The target was a T9SS type A sorting domain-containing protein from Nonlabens.

Target sequence (residues cited without a prefix): MTTASTGEATDSSIRLYPNPAHKFIKITANNPIKSVSITEMHGRMISQTQFTGISNEQRVELAQLVSGIYFVTVKSDVGEKVEKLIVH

Starting antibody Fv (heavy chain H: and light chain L:, each numbered sequentially): VH: QVHLVQSGSELKKPGASVKVSCKASGYPFIGYSIKWVRQAPGQGLEWMGWILIRLGLPAYAQGFTGRFVFSLDTSVDTAFLEISSLKTEDTGIYYCATLMFDDDSDSEPNGKGFEVWGRGTLVTVSS VL: QSVLTQPPSASGTPGQSVNISCSGSSSNLRYSEFYWYQQLPGTAPKLLIYRDSKRPSGVPDRFSGSKSDTSASLAISGLRSEDEADYYCATIDLYEERMLFGGGTKLTVL

Predicted structure:
Amino acid sequence: MTTASTGEATDSSIRLYPNPAHKFIKITANNPIKSVSITEMHGRMISQTQFTGISNEQRVELAQLVSGIYFVTVKSDVGEKVEKLIVH
Amino acid sequence: QVHLVQSGSELKKPGASVKVSCKASGYPFIGYSIKWVRQAPGQGLEWMGWILIRLGLPAYAQGFTGRFVFSLDTSVDTAFLEISSLKTEDTGIYYCATLMFDDDSDSEPNGKGFEVWGRGTLVTVSS
Amino acid sequence: QSVLTQPPSASGTPGQSVNISCSGSSSNLRYSEFYWYQQLPGTAPKLLIYRDSKRPSGVPDRFSGSKSDTSASLAISGLRSEDEADYYCATIDLYEERMLFGGGTKLTVL
Repeated sequence: MTTASTGEATDSSIRLYPNPAHKFIKITANNPIKSVSITEMHGRMISQTQFTGISNEQRVELAQLVSGIYFVTVKSDVGEKVEKLIVH
Repeated sequence: QVHLVQSGSELKKPGASVKVSCKASGYPFIGYSIKWVRQAPGQGLEWMGWILIRLGLPAYAQGFTGRFVFSLDTSVDTAFLEISSLKTEDTGIYYCATLMFDDDSDSEPNGKGFEVWGRGTLVTVSS
Repeated sequence: QSVLTQPPSASGTPGQSVNISCSGSSSNLRYSEFYWYQQLPGTAPKLLIYRDSKRPSGVPDRFSGSKSDTSASLAISGLRSEDEADYYCATIDLYEERMLFGGGTKLTVL
């Protein structure tokens, strides 16, 4: 699956685990994480969170999500990455 | 009121290309996905994949990762399926569809979700 | 590879009930949601059941769906002649990221 956005830098240091996930994920990067958004496979944006700190690690709760395929967009100070997330 | 209007039937020779359109109306296009489904003559339904409109992100089922391209023109609320290097086995009806989920989280069996399908586009590929 | 197996045909008489089975081949499907579609001759499919057991607006309550483990069932009560159609189950294998349709069941109402 190709997720490139023309004109946007990719931050390849962004990692998301576990995947598949059940209750939560952790997101890590070499640069501060600015935002995380989750879009379900059918198009609806489930959540969008902006972070005001300068942490390179964020925890995102998933307990209210039904099983399925989701797309997590993570933006850092230097770029972004879209990760496919399986929730069960 | 919600409609997906697909382009008309196509007759092509092997090796040609085809581009099927699927124009949406009556709902906020960006808030949903478009799914593509193929049905060969006398056969069952086959998922080809989908395109997540908010992110412009296509996903292709196995077997559809090469010659098949999903794309969008959000200025006119239209999704496209392009098939290159057509083969005779590409003959079939190609449907677009979108599922509109409700936020209903209870166990009530009467949901408010619904799914809209285009009427299909027949693509015939013959020598 | 995951597959969904349906009986190729089913039949009933008006007023009876019928169940159409959909057997998943893989434990991967334990976490998946099942969908059911009706396809009348010469028309596009119509969604009957989503998320295992929910009916979209406009689908009568004589259609019901259920799931157990990796299998799903569509129940149609009070059969009517207009129920004669092809019925497909569908799901997504989350681990292989494969969207699946069953082979379809042709329902005849006698």

All structures and effects on binding were computed predictions, not measurements.

## Round 1

The starting design, the first template, received asparagine in place of both H:Gly31, which grazed His42, Gly43 and Arg44, and L:Tyr31, which packed against His88. In their presence, predicted binding appeared diminished. No reliable pose emerged, leaving the cause open, although asparagine cannot supply tyrosine's flat packing surface.

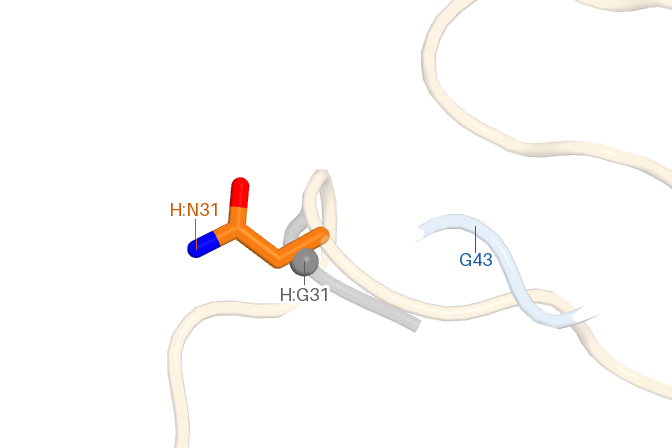
Asparagine in place of H:Gly31 near Gly43, with the old side chain gray, the new one orange and target residues blue. Dashes in these pictures mark polar contacts in a single prediction; the text goes by what most predictions agree on, which may be fewer bonds.

## Round 2

Lysine replaced H:Leu52, valine H:Leu55 and histidine L:Tyr31. Both leucines had rested on Phe71, H:Leu52 also on Thr39 and Gly43, and the tyrosine on His88. Predicted target engagement fell below the template's. The model could not place the variant confidently; a charge beside hydrophobic Phe71 was one plausible liability.

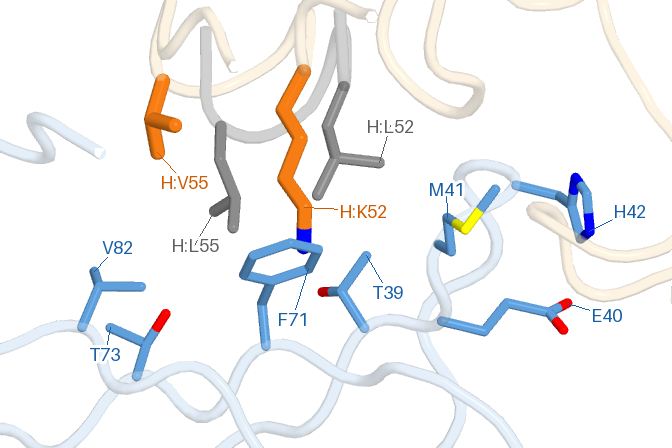
Lysine in place of H:Leu52 and valine in place of H:Leu55, overlaid on the template's pose near Thr39 and Phe71.

## Round 3

Tryptophan was put in place of H:Tyr32, which brushed His42 and Gly43, and serine in place of H:Phe114, which had no steady target contact. Owing to this pair, the complex was predicted to strengthen greatly, and the variant became the template.

H:Trp32 and H:Phe101 now packed against Arg44, H:Asn110 hydrogen-bonded to it through its backbone, and the salt bridge to it passed from H:Asp103 to H:Asp104. H:Arg54 lost its hydrogen bond to Gly43. Aromatic rings suit arginine's flat, charged tip, but H:Ser114, though contact-free, may also have helped by repositioning CDR-H3.

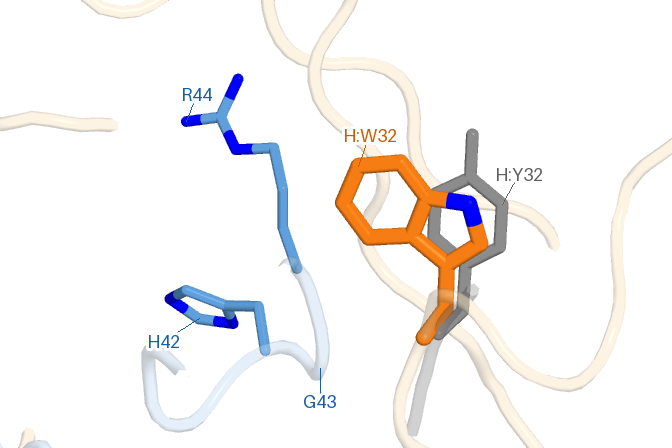
Tryptophan in place of H:Tyr32, beside His42, Gly43 and Arg44.

## Round 4

Threonine replaced H:Trp32, the partner of Arg44; isoleucine replaced H:Leu52, on Thr39, Gly43 and Phe71; and lysine replaced the noncontacting H:Asp106. With these substitutions, predicted binding appeared enhanced, and all were carried forward.

H:Thr32 only skimmed His42 and Gly43, H:Ile52 kept Phe71, and H:Lys106 found no steady partner. H:Ser33 lost a hydrogen bond to Gly43, H:Trp50 left Met41, and H:Phe101 left Arg44. These contacts did not explain the gain, but the tryptophan at H:32 was evidently dispensable.

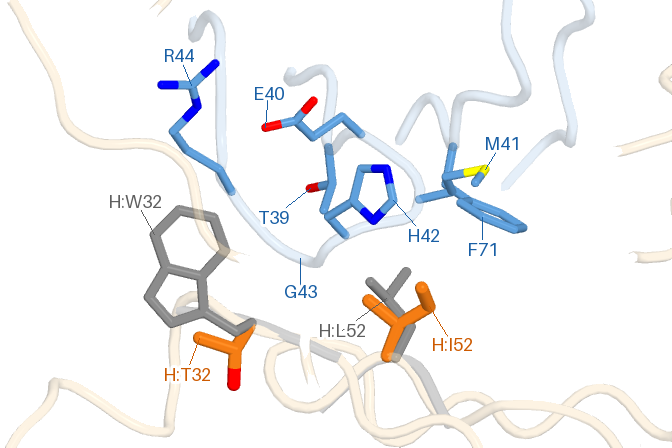
Isoleucine in place of H:Leu52 and threonine in place of H:Trp32, with Phe71 and the Thr39–Arg44 stretch.

## Round 5

Methionine went in place of H:Leu99, which packed on His42, and serine in place of H:Asp104, by now without a steady contact. Modelled engagement was comparable to the template's, so neither was kept. H:Met99 still covered His42, H:Ser104 stayed unengaged, and H:Phe101 regained Arg44. Either nonpolar chain seemed to suit the histidine ring.

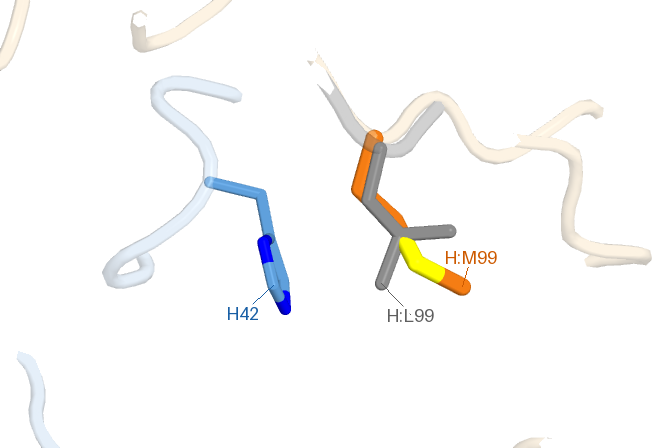
Methionine in place of H:Leu99, next to His42.

## Round 6

Lysine replaced H:Leu57, a partner of Phe71, while leucine replaced H:Glu108 and asparagine L:Asp52, both lacking steady contacts. With this set, the computed complex weakened.

H:Lys57 still packed on Phe71, presumably through its hydrocarbon stem, and the other two remained unengaged. H:Ser33 and H:Arg54 bonded to the Gly43 backbone and H:Trp50 returned to Met41, but H:Phe101 left His42, a loss that may have outweighed those gains.

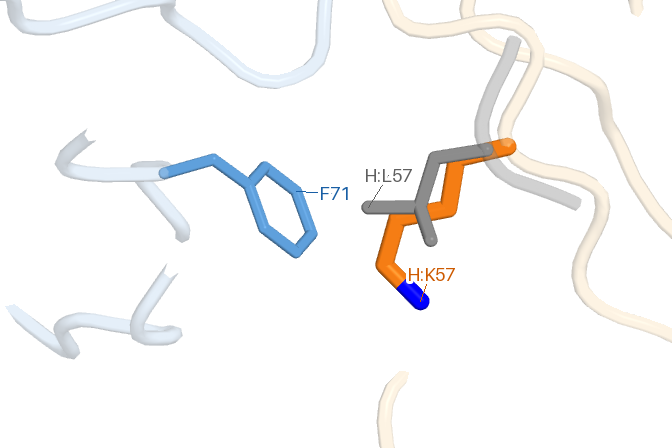
Lysine in place of H:Leu57, next to Phe71.

## Round 7

Threonine was introduced in place of H:Ser33, arginine in place of H:Ile52 and histidine in place of L:Tyr31. The serine had hydrogen-bonded to the backbones of Met41 and His42 and packed on the latter; the others touched Phe71 and His88, respectively. In their presence, predicted binding appeared sharply diminished. No dependable pose was found. An extra methyl could have crowded the target backbone, or arginine's charge could have clashed with the nonpolar patch.

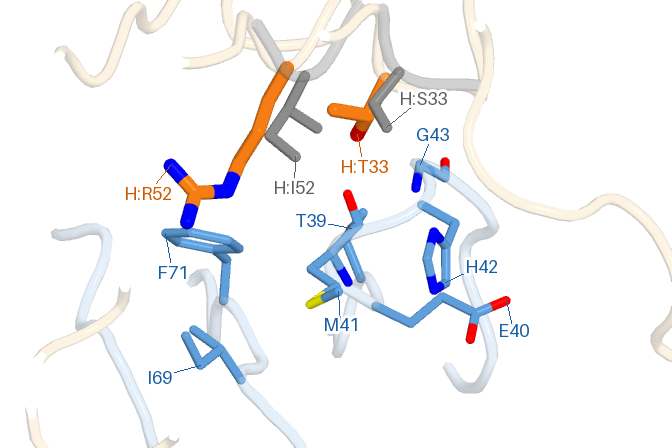
Arginine in place of H:Ile52 and threonine in place of H:Ser33, overlaid on the template's pose near Met41, His42 and Phe71.

## Round 8

Valine replaced H:Leu57, on Phe71; lysine replaced L:Tyr31, on His88; and serine replaced L:Tyr35, at the fringe of Met41 and His42. Predicted engagement dropped far below the template's.

H:Val57 seemed too short to reach Phe71, L:Lys31 merely grazed Ser67, and L:Ser35 had no steady partner. H:Gly31 lost its backbone bond to Arg44, and L:Glu97 its packing on Ile69. Renewed contacts with Gly43 and Met41 apparently could not offset uncovering the target's rings.

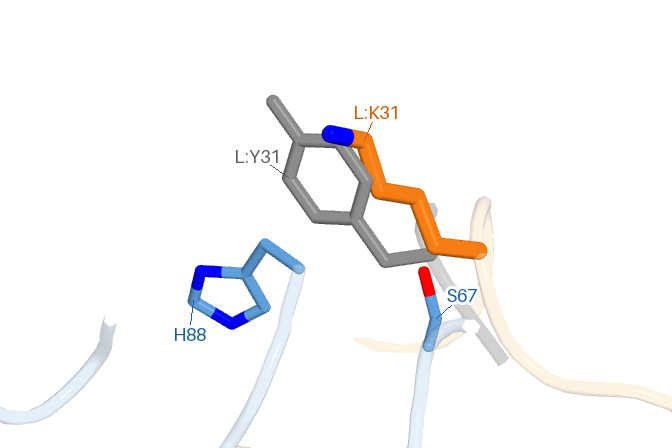
Lysine in place of L:Tyr31, with Ser67 and His88.

## Round 9

Methionine went in place of H:Leu57 (on Phe71), L:Tyr35 (brushing Met41 and His42) and L:Leu94 (on Gly68 and Ile86), and glutamate in place of H:Asp103, then salt-bridged to Arg44. The modelled complex held about as before, and the template was retained.

H:Met57 kept Phe71, L:Met94 added Ile69, and H:Glu103 both paired with and packed on Arg44. L:Met35 made no steady contact, while H:Trp50 regained Met41. Preserving nonpolar reach and negative charge probably made these substitutions tolerable.

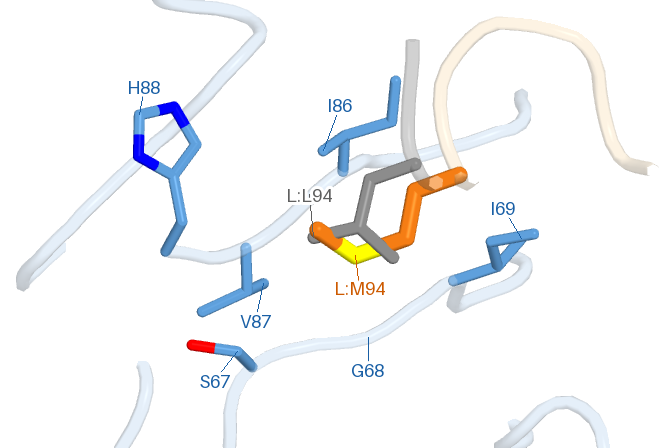
Methionine in place of L:Leu94, near Gly68, Ile69 and Ile86.

## Round 10

Asparagine replaced H:Phe101, which lay against His42, and glutamate replaced L:Tyr35, which skimmed Met41 and His42. Isoleucine also replaced L:Leu94, on Gly68 and Ile86, and tryptophan L:Tyr95, hydrogen-bonded to His88. With all four present, predicted binding appeared greatly diminished.

H:Asn101 only grazed Glu40 and His42, and L:Glu35 was unengaged. L:Ile94 traded Gly68 for Ile69, and L:Trp95 packed on Pro20 without bonding to His88. As in round 6, gains at Gly43 and Met41 accompanied lost aromatic packing on His42, a likely contributor to the decline.

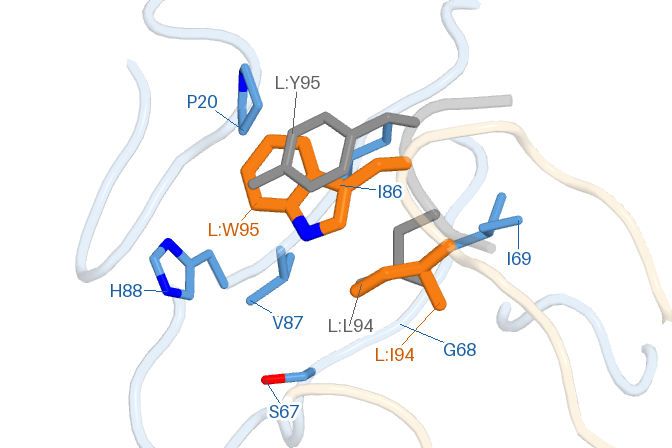
Isoleucine in place of L:Leu94 and tryptophan in place of L:Tyr95, near Pro20, Ile69, Ile86 and His88.

## Round 11

Alanine was put in place of H:Ile52, which packed on Phe71. Three peripheral residues changed too: phenylalanine replaced H:Asn110 (near Arg44 and Val66), leucine L:Glu33 (near Val66 and Ser67) and proline L:Tyr35 (near Met41 and His42). Computed engagement was much reduced. Without a credible pose the cause remained uncertain, but alanine could have left a gap at Phe71, and proline could have distorted the light-chain backbone.

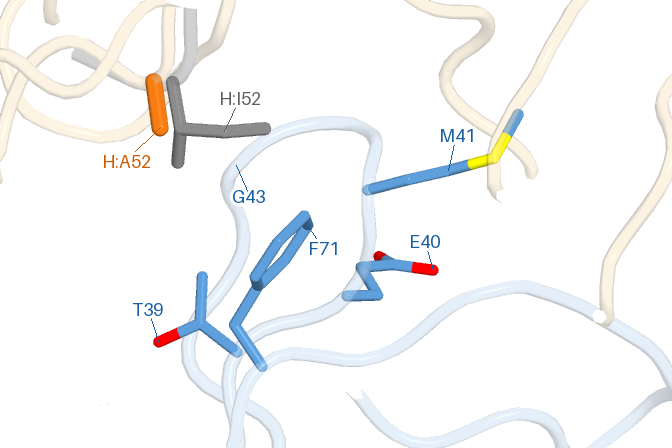
Alanine in place of H:Ile52, overlaid on the template's pose near Thr39, Gly43 and Phe71.

## Round 12

Aspartate replaced H:Ser33, bonded to the Met41–His42 backbone, and asparagine replaced L:Tyr95, bonded to His88. Tyrosine replaced both H:Leu99, on His42, and L:Ile92, on Met41. Owing to this combination, the complex was predicted to weaken severely. It yielded no trustworthy pose, perhaps because three larger side chains had converged on Met41 and His42.

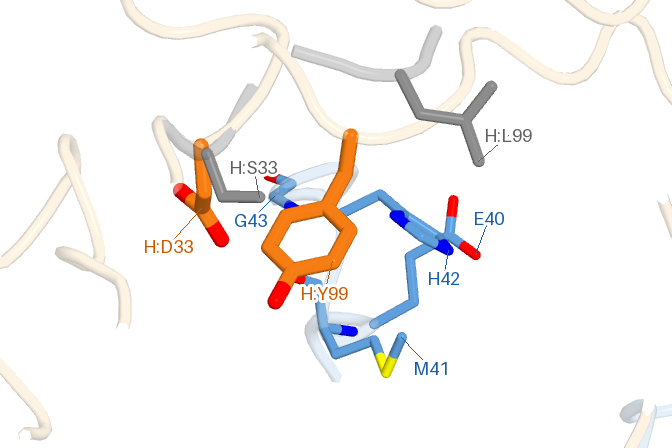
Aspartate in place of H:Ser33 and tyrosine in place of H:Leu99, overlaid on the template's pose near Met41 and His42.

## Round 13

Aspartate went in place of H:Gly31, whose backbone bonded to that of Arg44, and serine in place of the noncontacting H:Gly111. In their presence, predicted binding appeared diminished. H:Asp31 kept the bond, H:Ser111 stayed unengaged, and H:Trp50 and H:Leu99 gained packing on Met41. The contacts offered no explanation; CDR-H3 may have needed glycine's flexibility at H:111.

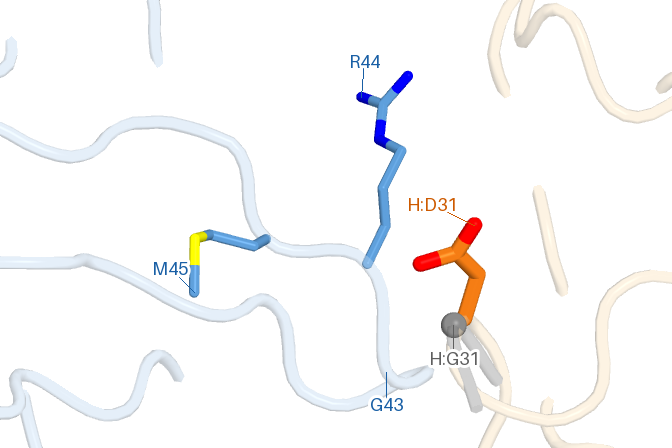
Aspartate in place of H:Gly31, beside Gly43, Arg44 and Met45.

## Round 14

Aspartate replaced H:Gly31 (bonded to Arg44), lysine H:Leu57 (on Phe71), methionine H:Leu99 (on His42) and arginine H:Pro109, which had no steady partner. Predicted engagement improved, making this the new template.

The first three kept their predecessors' contacts, and H:Phe101 regained Arg44. H:Arg109 hydrogen-bonded to the Ala63 backbone and packed on Gln64 and Val66. Its long, hydrogen-bonding side chain was a plausible source of the gain, since the other substitutions had appeared in neutral or weaker variants, but it was never tested alone.

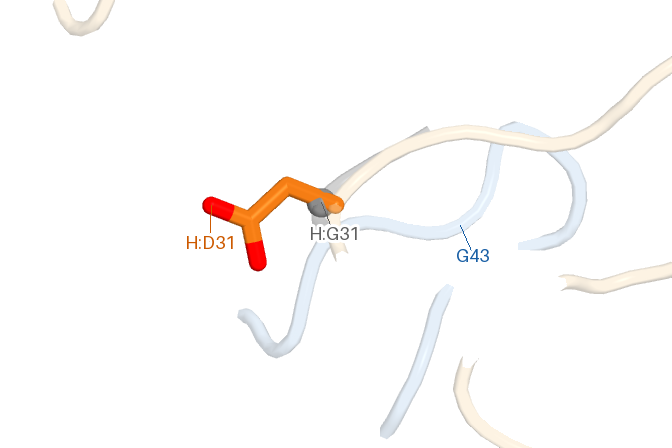
Aspartate in place of H:Gly31, near Gly43.

## Round 15

Proline was introduced in place of L:Glu33, which brushed Val66 and Ser67, and tryptophan in place of the noncontacting L:Phe34. With this pair, the modelled complex strengthened, and both entered the template.

L:Pro33 only grazed Met41, and L:Trp34 had no steady contact. However, L:Arg51 now packed on Val66 and hydrogen-bonded to the Ser67 backbone, while L:Tyr95 lost its bond to His88. The benefit was probably indirect, with a reshaped CDR-L1 letting the arginine approach.

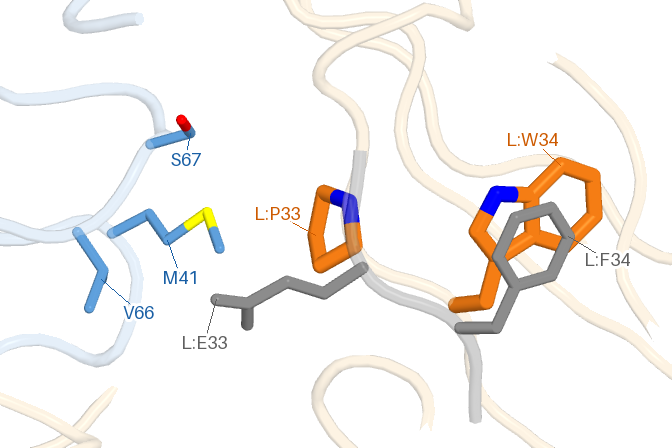
Proline in place of L:Glu33 and tryptophan in place of L:Phe34, with Met41, Val66 and Ser67.

## Round 16

Aspartate replaced L:Glu97, which packed on Ile69 and salt-bridged Lys84. Valine also replaced the noncontacting H:Ile53, glycine H:Ser105 (grazing Arg44) and serine H:Lys106 (grazing Arg44, Ile46 and Leu65). In their presence, predicted binding appeared diminished.

L:Asp97, with the same charge but less reach, scarcely met Ile69 or Lys84, a likely cost. The new heavy-chain residues made no steady contacts, and H:Asp31 lost its bond to Arg44. Contacts gained by H:Ser33 (Gly43), H:Asp103 (Arg44) and L:Tyr95 (Pro20) did not compensate.

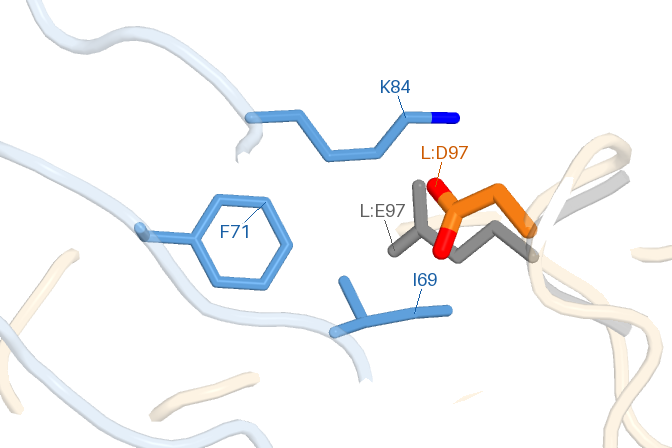
Aspartate in place of L:Glu97, with Ile69, Phe71 and Lys84.

## Round 17

Asparagine went in place of both H:Ile52, on Phe71, and H:Lys106, at the edge of Arg44, Ile46 and Leu65. Predicted engagement fell far below the template's. H:Asn52 sat only loosely near Thr39–Met41, Gly43 and Phe71, H:Asn106 was unengaged, and H:Asp31 again lost its bond to Arg44. A polar amide probably made a poor partner for Phe71, consistent with the earlier variants at H:52.

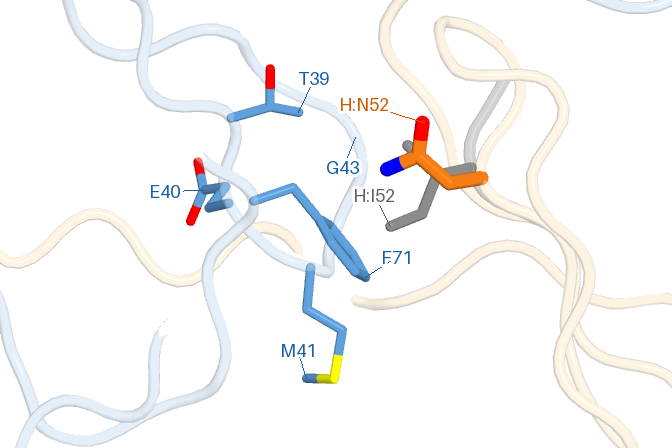
Asparagine in place of H:Ile52, near Thr39, Met41, Gly43 and Phe71.

## What the predictions favored

The round 15 design was the best overall, with a confidently modelled interface and far better predicted binding than the start.

Final sequence: VH: QVHLVQSGSELKKPGASVKVSCKASGYPFIDTSIKWVRQAPGQGLEWMGWIIIRLGKPAYAQGFTGRFVFSLDTSVDTAFLEISSLKTEDTGIYYCATMMFDDDSKSERNGKGSEVWGRGTLVTVSS VL: QSVLTQPPSASGTPGQSVNISCSGSSSNLRYSPWYWYQQLPGTAPKLLIYRDSKRPSGVPDRFSGSKSDTSASLAISGLRSEDEADYYCATIDLYEERMLFGGGTKLTVL

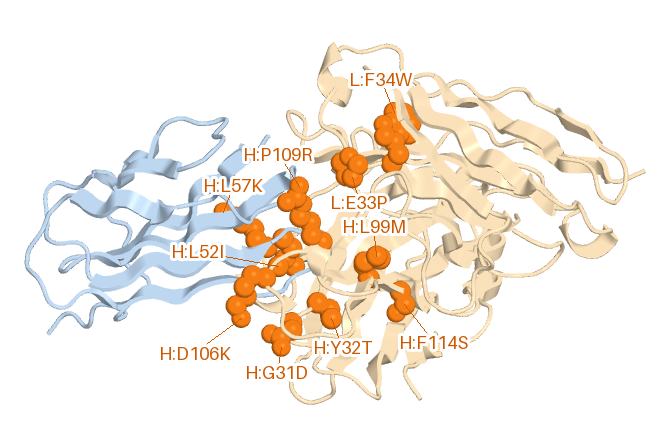
The final complex, with the target pale blue, the binder pale orange and side chains differing from the start as orange spheres.

Because substitutions always came in groups, single-position preferences remained inferences. Around Met41 and His42, the predictions favored a small serine at H:33 for backbone hydrogen bonding, leucine or methionine at H:99, an aromatic ring at H:101 and isoleucine at L:92. Arg44 took packing from H:Phe101 and a backbone bond from H:31, while H:Arg54 lay against Met45.

Phe71 called for hydrophobic cover: leucine or isoleucine at H:52, leucine at H:55 and, less strictly, a chain longer than valine at H:57. The light chain supplied leucine or methionine at L:94 for Gly68, Ile69 and Ile86, tyrosines at L:31 and L:95 for His88 and Ile86, glutamate at L:97 for Lys84, and arginine at L:51 for Val66 and Ser67.

The predictions disfavored variants with charged, polar or tiny residues at H:52, added bulk around His42, a shorter acid at L:97, or the rings of H:Phe101 or L:Tyr31 removed.